# A nanobody against an SH3b domain-containing protein

An arginine on a loop was the most distinctive residue of this site on an SH3b domain-containing protein from Eubacteriales. Its long, positively charged side chain shared the surface with a histidine, strand-borne leucines and an isoleucine, and a helical threonine and aspartate.

Target sequence: MSPVIYVSPAFRTACAEPRGALLLLHSDPIRSAPIVGSAASGARLFILCEQNGWCHVRTRTACGWVPKTDIMLFYCRPAL

Starting nanobody (VHH) sequence: EVQLVESGGGLVQPGGSLRLSCAASGFTISKYDMHWVRQAPGKGLEWIGQITTSGSTNYAPSLKSLVTISRDNSKNTLYLQMNSLRAEDTATYYCVRTDDESKGGTTFHWGQGTTVTVSS

At the start, the binder's CDR3 loop met that arginine, R31, and the target's helical T69 and D70, while CDR2 lay against target P34 and I35. Binder framework residues V37, L45, W47 and W110 covered a largely nonpolar target patch formed by A21, L22, L24, I35 and S38. Binding was never measured, and every structure and outcome here is a computed prediction. Each round was compared with the working design, the highest-ranked sequence up to that point.

## Round 1: T106N

T106N ranked lower than the starting design. In CDR3, T106 had hydrogen-bonded to target R31 and D70, whereas the asparagine variant could not be placed reliably. Asparagine is also polar, but its amide reaches farther than threonine's hydroxyl, so the geometry of those bonds may have mattered.

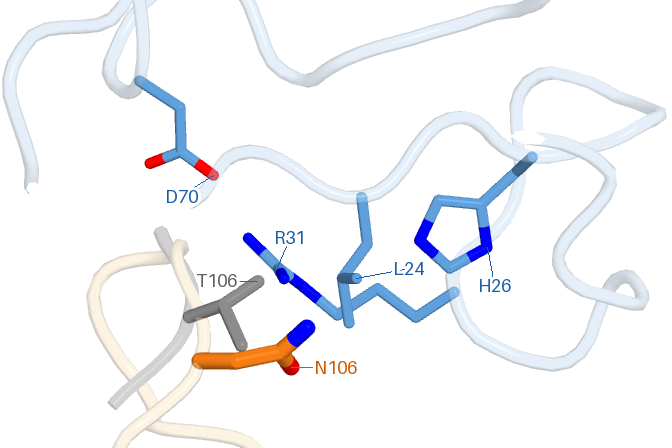
T106N near target L24, H26, R31 and D70, with the old side chain in gray, the new one in orange and target residues in blue. Here and below, any dashes link polar atoms that lie close in one sampled model; the discussion ignores those that don't recur across predictions.

## Round 2: G105D

G105D was predicted to bind far worse. This CDR3 glycine had made backbone hydrogen bonds to target R31 and T69, and no dependable pose emerged with aspartate. The added side chain may have crowded the loop or brought a negative charge too near target D70.

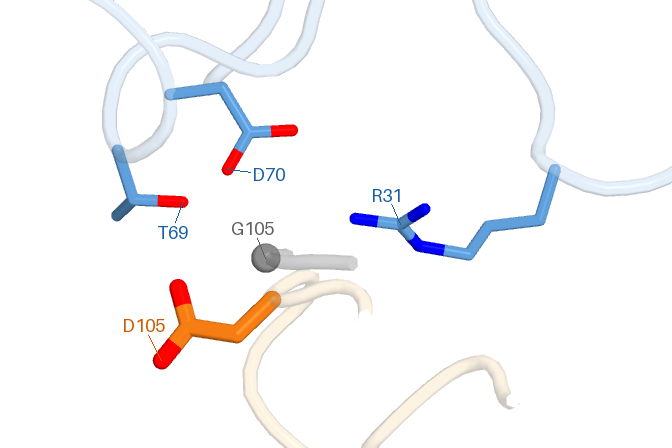
G105D laid onto the earlier design's pose, with target R31, T69 and D70.

## Round 3: G104M

With G104M, the design ranked much lower. The backbone of G104, also in CDR3, had hydrogen-bonded to target R31; the variant's placement was uncertain. Glycine permits backbone angles that other residues resist, and the loop perhaps needed that freedom or lacked room for methionine.

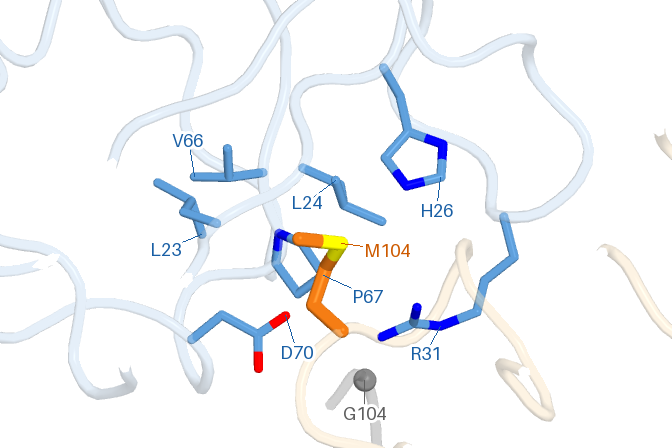
G104M on the earlier design's pose, among target residues including L24, H26, R31, P67 and D70.

## Round 4: Q50I

The CDR2 mutation Q50I was predicted to bind worse. Glutamine had both rested against target I35 and hydrogen-bonded to its backbone. Isoleucine could offer nonpolar contact but no side-chain hydrogen bond, a plausible reason why the variant found no convincing pose.

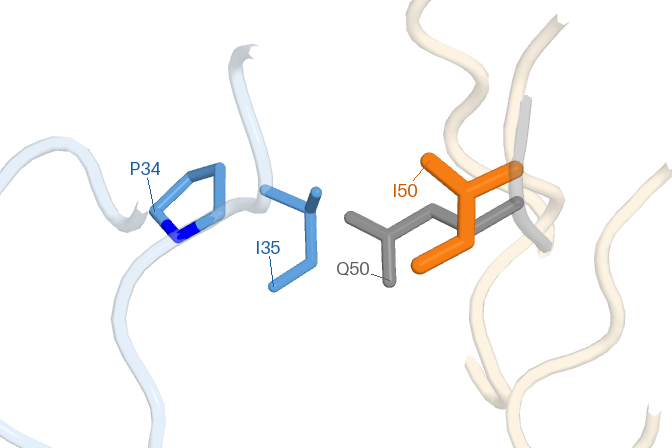
Q50I beside target P34 and I35.

## Round 5: N58D

N58D ranked far below the working design. In CDR2, N58 had leaned on target P34, and the variant gave no trustworthy arrangement for comparison. Aspartate is nearly the same shape as asparagine, so the cost may have come from holding a charge against the nonpolar proline ring.

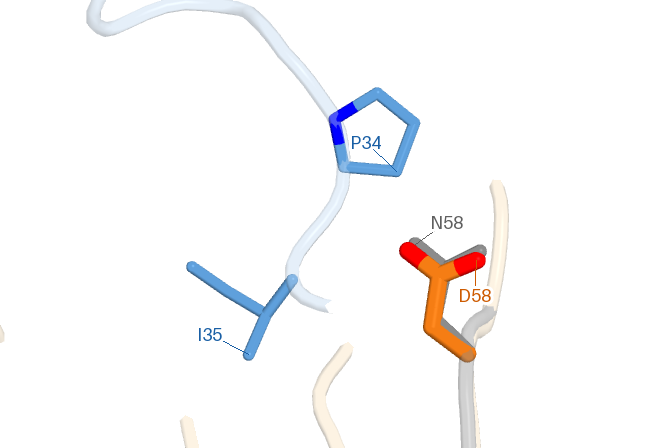
N58D overlaid on the earlier design's pose, near target P34 and I35.

## Round 6: N58V

Predicted binding was much worse with N58V. Valine might have suited target P34, which the asparagine had touched, yet the binder could not be positioned with confidence. Charge therefore could not account for both results at this position, and the contacts left this one unexplained.

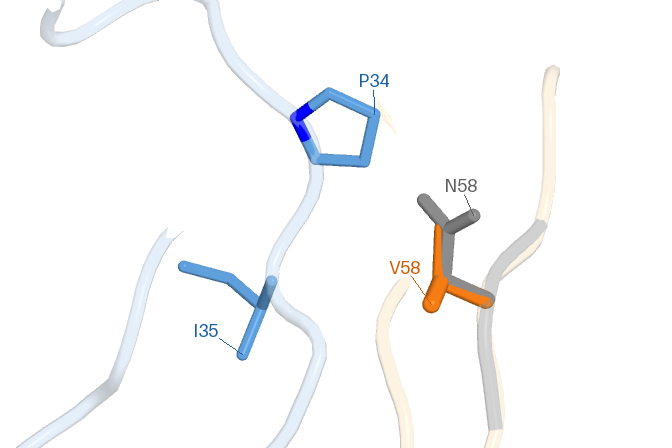
N58V set on the earlier design's pose, with target P34 and I35.

## Round 7: G105P

G105P ranked far lower. The glycine's backbone bonds to target R31 and T69 gave way to an unresolved pose. Proline lacks a backbone NH and restricts the chain's shape. Taken with the aspartate result, this suggested that CDR3 relied on glycine's small size or flexibility here.

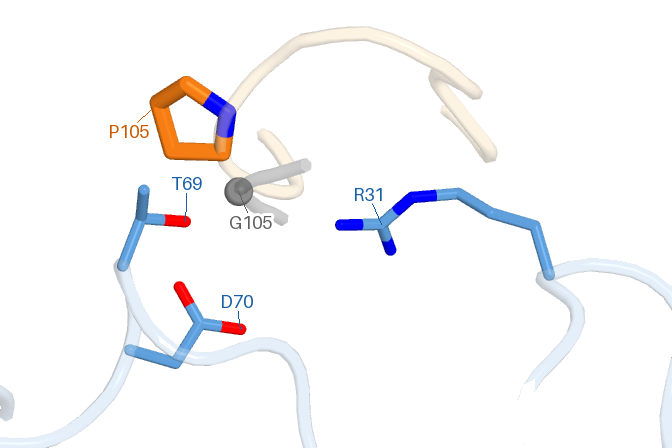
G105P superimposed on the earlier design's pose, beside target R31, T69 and D70.

## Round 8: F108H

The F108H variant was predicted to bind much worse. F108, in CDR3, had sat against target L22 and L24, but histidine yielded no reliable complex. Its ring is more polar than phenylalanine's, and the two leucine side chains presumably offered its nitrogens nothing to replace water.

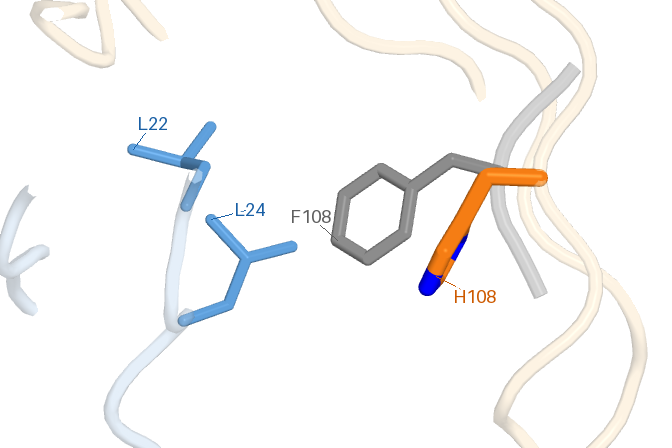
F108H laid over the earlier design's pose, with target L22 and L24.

## Round 9: G104V

G104V placed the design far lower in the ranking. Where glycine had bonded through its backbone to target R31, valine left the binding mode uncertain. Branched valine and flexible methionine had fared alike, pointing to the loss of glycine as the likely problem.

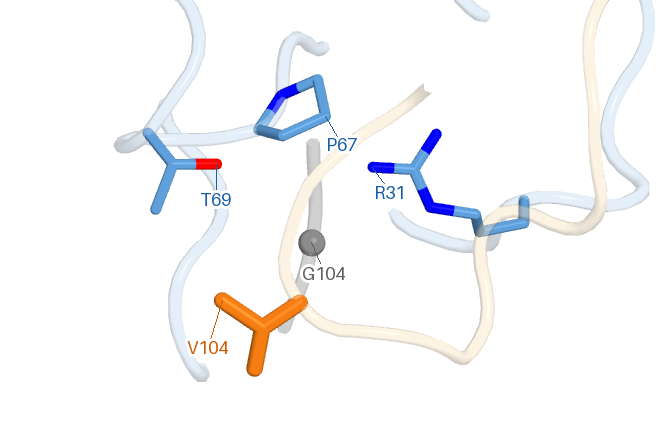
G104V on the earlier design's pose, near target R31, P67 and T69.

## Round 10: F108L

F108L ranked higher and was carried forward into the working design. Phenylalanine had contacted target L22 and L24, while leucine kept only L22, so added contact did not explain the gain. Unlike histidine, leucine preserved the position's nonpolar character, and its smaller side chain may have fitted more easily against the target's strand.

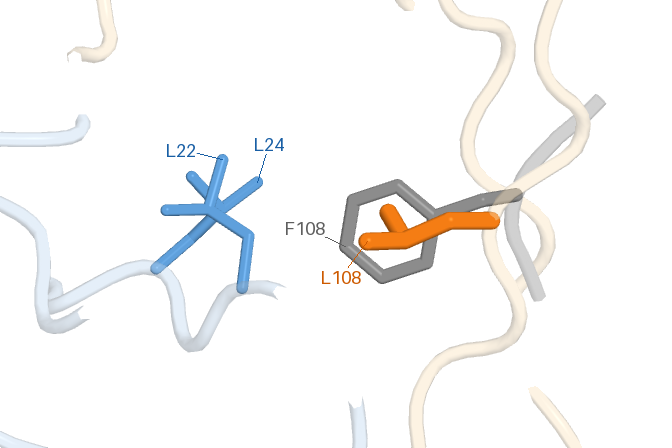
F108L next to target L22 and L24.

## Round 11: D100Y

D100Y was predicted to bind far better and joined F108L in the working design. The CDR3 aspartate had lain against target R31 and formed a salt bridge with it. Tyrosine gave up the charge pairing but contacted both R31 and target H26. An aromatic ring can offer a broad face to arginine and histidine, which probably contributed to the gain.

The backbone bonds from binder G104 and G105 to R31 disappeared. In the resulting design, that arginine was hydrogen-bonded to the backbone of binder E101.

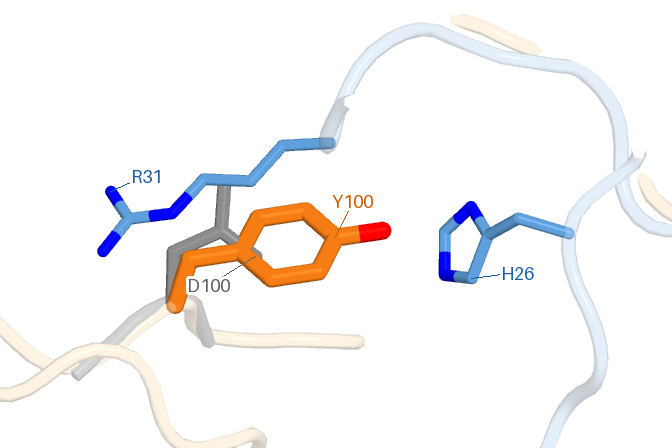
D100Y with target H26 and R31.

## Round 12: G104F

G104F ranked lower than the new working design. By now G104 only grazed target R31, P67 and T69, and phenylalanine merely brushed T69. The backbone bond from binder E101 to R31 was also lost, suggesting that the large ring disturbed CDR3 without finding a useful surface.

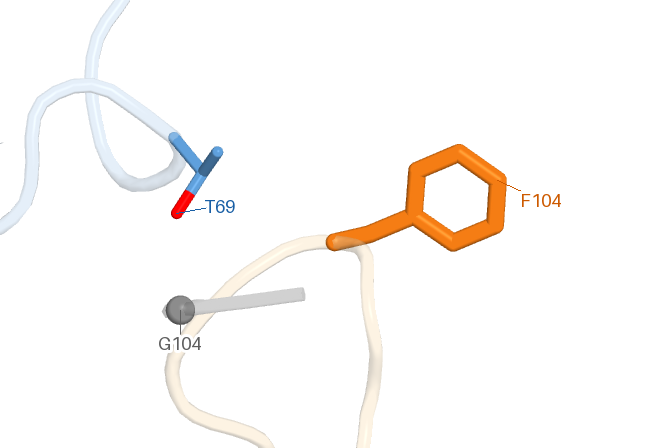
G104F near target T69, with the old binder laid onto the new pose.

## Round 13: S102G

S102G left the ranking about the same and was not kept. This CDR3 serine had made only glancing contact with target R31, and glycine made no consistent target contact. The backbone hydrogen bond to R31 moved from binder E101 to Y100, apparently an even exchange.

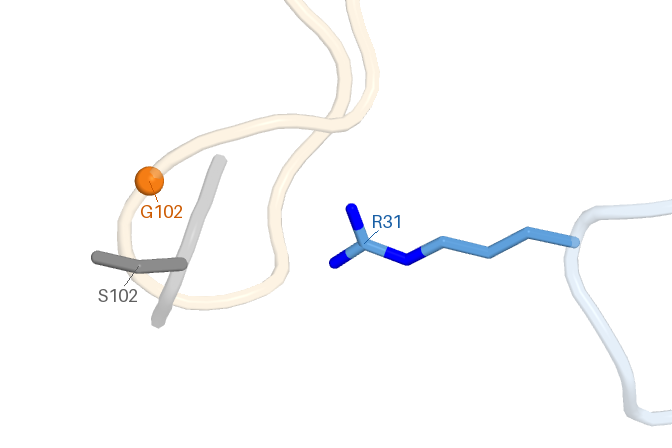
S102G beside target R31.

## Round 14: T106R

For T106R, predicted binding was far worse. Threonine had held target D70 through both backbone and side-chain hydrogen bonds. Arginine instead formed a salt bridge with target E17 and touched M72, in a shifted pose.

Binder Y100 lost its contact with target H26, and binder E101 and G105 lost their backbone bonds to target R31 and T69, respectively. The new salt bridge evidently did not compensate. As with asparagine, a longer side chain seemed a poor substitute for threonine's short hydroxyl.

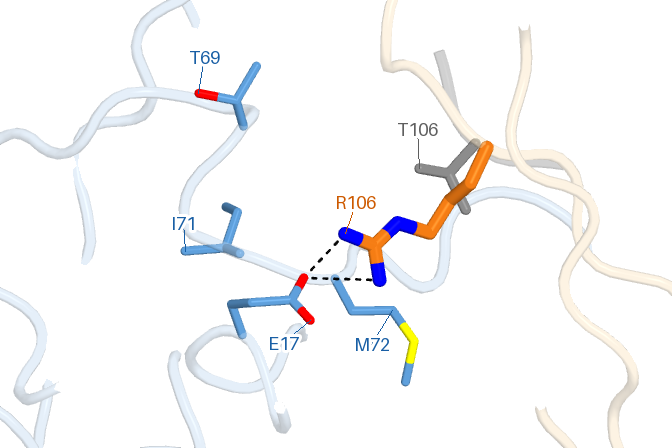
T106R with target E17, T69, I71 and M72, the old binder laid onto the new pose.

## Round 15: Q50I

Q50I, now in the F108L/D100Y background, ranked far lower. Glutamine had still been touching target I35 and bonding to its backbone, and the variant again lacked a credible pose. The changes in CDR3 had apparently not made this CDR2 contact dispensable.

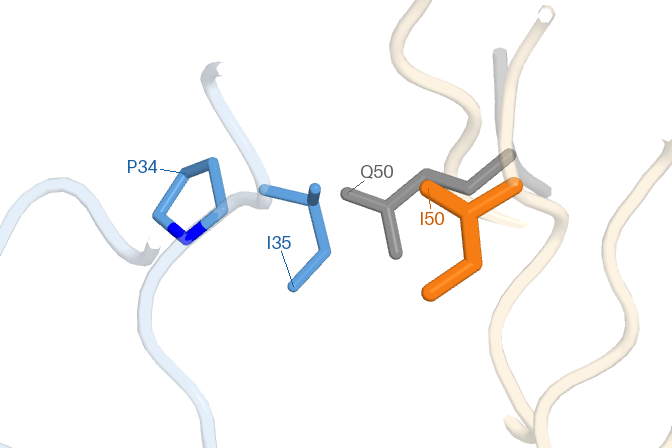
Q50I with target P34 and I35.

## Round 16: Q50L

Q50L was predicted to bind much worse. Glutamine's hold on target I35 was replaced by no well-defined arrangement. Leucine branches farther from the backbone than isoleucine, yet neither served, which made the missing hydrogen-bonding amide a likelier cause than shape.

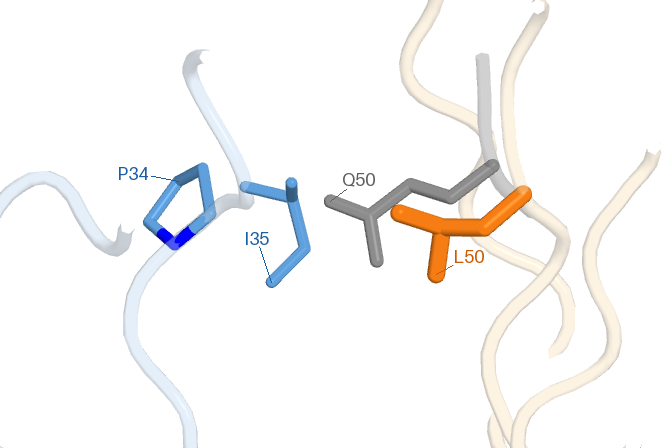
Q50L near target P34 and I35.

## Round 17: N58W

The N58W variant ranked lower. In the working design, asparagine only skimmed target P34 and I35, whereas tryptophan settled against P34. Closer contact thus came with a poorer result, which the interface did not explain. Asparagine may have supported the shape of CDR2 in a way that none of its replacements could.

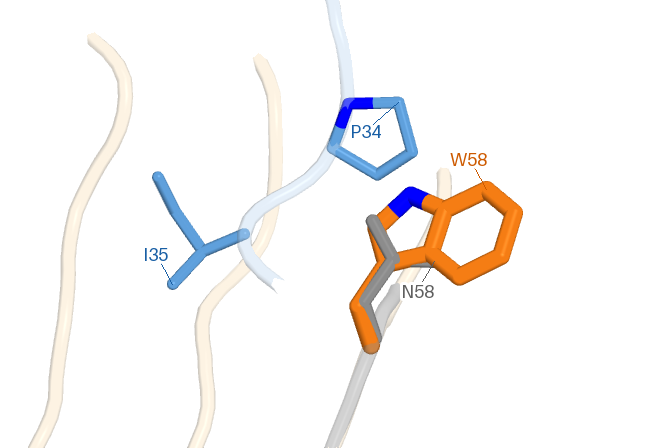
N58W alongside target P34 and I35.

## Round 18: Y100L

Y100L was predicted to bind worse. Tyrosine had spanned target H26 and R31, but leucine reached only R31. Aspartate had also missed H26, supporting the inference that part of tyrosine's advantage lay in engaging both residues.

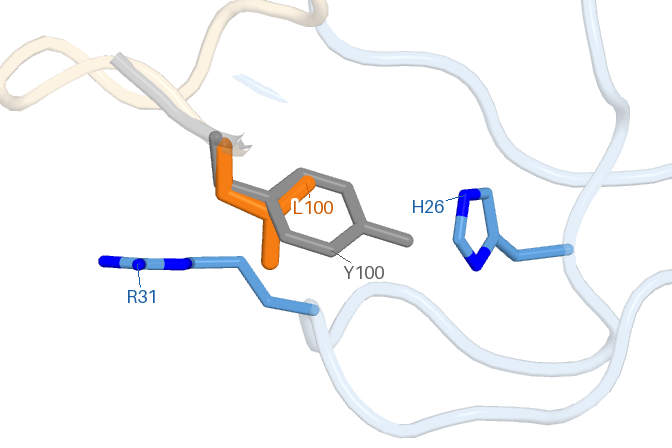
Y100L beside target H26 and R31.

## Round 19: Y100K

Y100K ranked much lower. With the tyrosine that had covered target H26 and R31 gone, the binder could not be placed with any certainty. Lysine lacks the ring and would bring a positive charge close to the arginine, so repulsion may explain why it cost more than leucine.

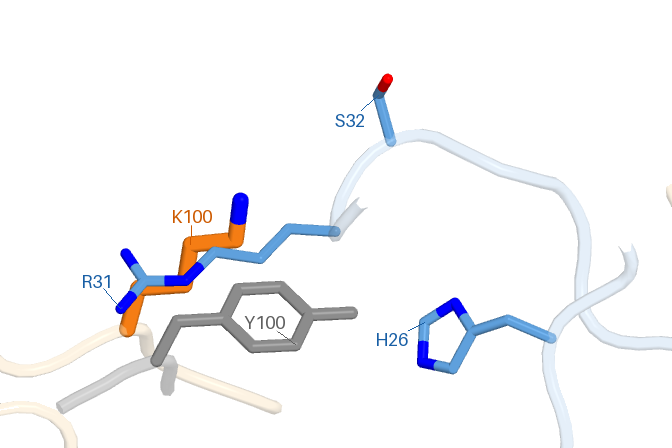
Y100K laid onto the earlier design's pose, with target H26, R31 and S32.

## The highest-ranked design

The best of the series was F108L/D100Y. It ranked far higher than the start, although confidence in its predicted interface was only moderate.

Final sequence: EVQLVESGGGLVQPGGSLRLSCAASGFTISKYDMHWVRQAPGKGLEWIGQITTSGSTNYAPSLKSLVTISRDNSKNTLYLQMNSLRAEDTATYYCVRTDYESKGGTTLHWGQGTTVTVSS

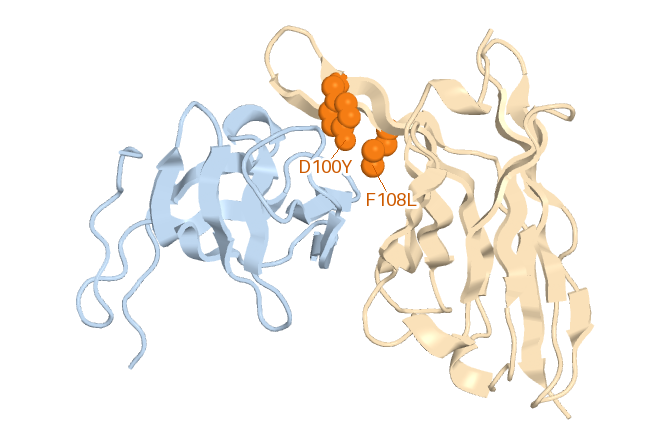
The whole final complex, with the target in pale blue, the binder in pale orange and the F108L/D100Y side chains as orange spheres.

## What this target wants from a binder

The predictions favored an aromatic side chain at binder position 100, where tyrosine covered target H26 and R31, and a modest nonpolar one at 108, where leucine met target L22. Binder V37, L45, W47 and W110 covered the patch of target A21, L22, L24 and I35, though these framework positions were never varied.

The preferred polar contacts were binder Q50's amide to the backbone of target I35, binder T106's hydroxyl and backbone to target D70, and the backbones of binder E101 and G105 to target R31 and T69. Glycine at binder positions 104 and 105 and asparagine at 58 outranked every replacement tried, even where direct contact was light, while position 102 tolerated glycine.

On the binder, the predictions argued against adding side chains at 104 or 105, making 50 nonpolar, lengthening 106, putting a polar ring at 108, or placing a positive charge at 100, opposite the target's arginine.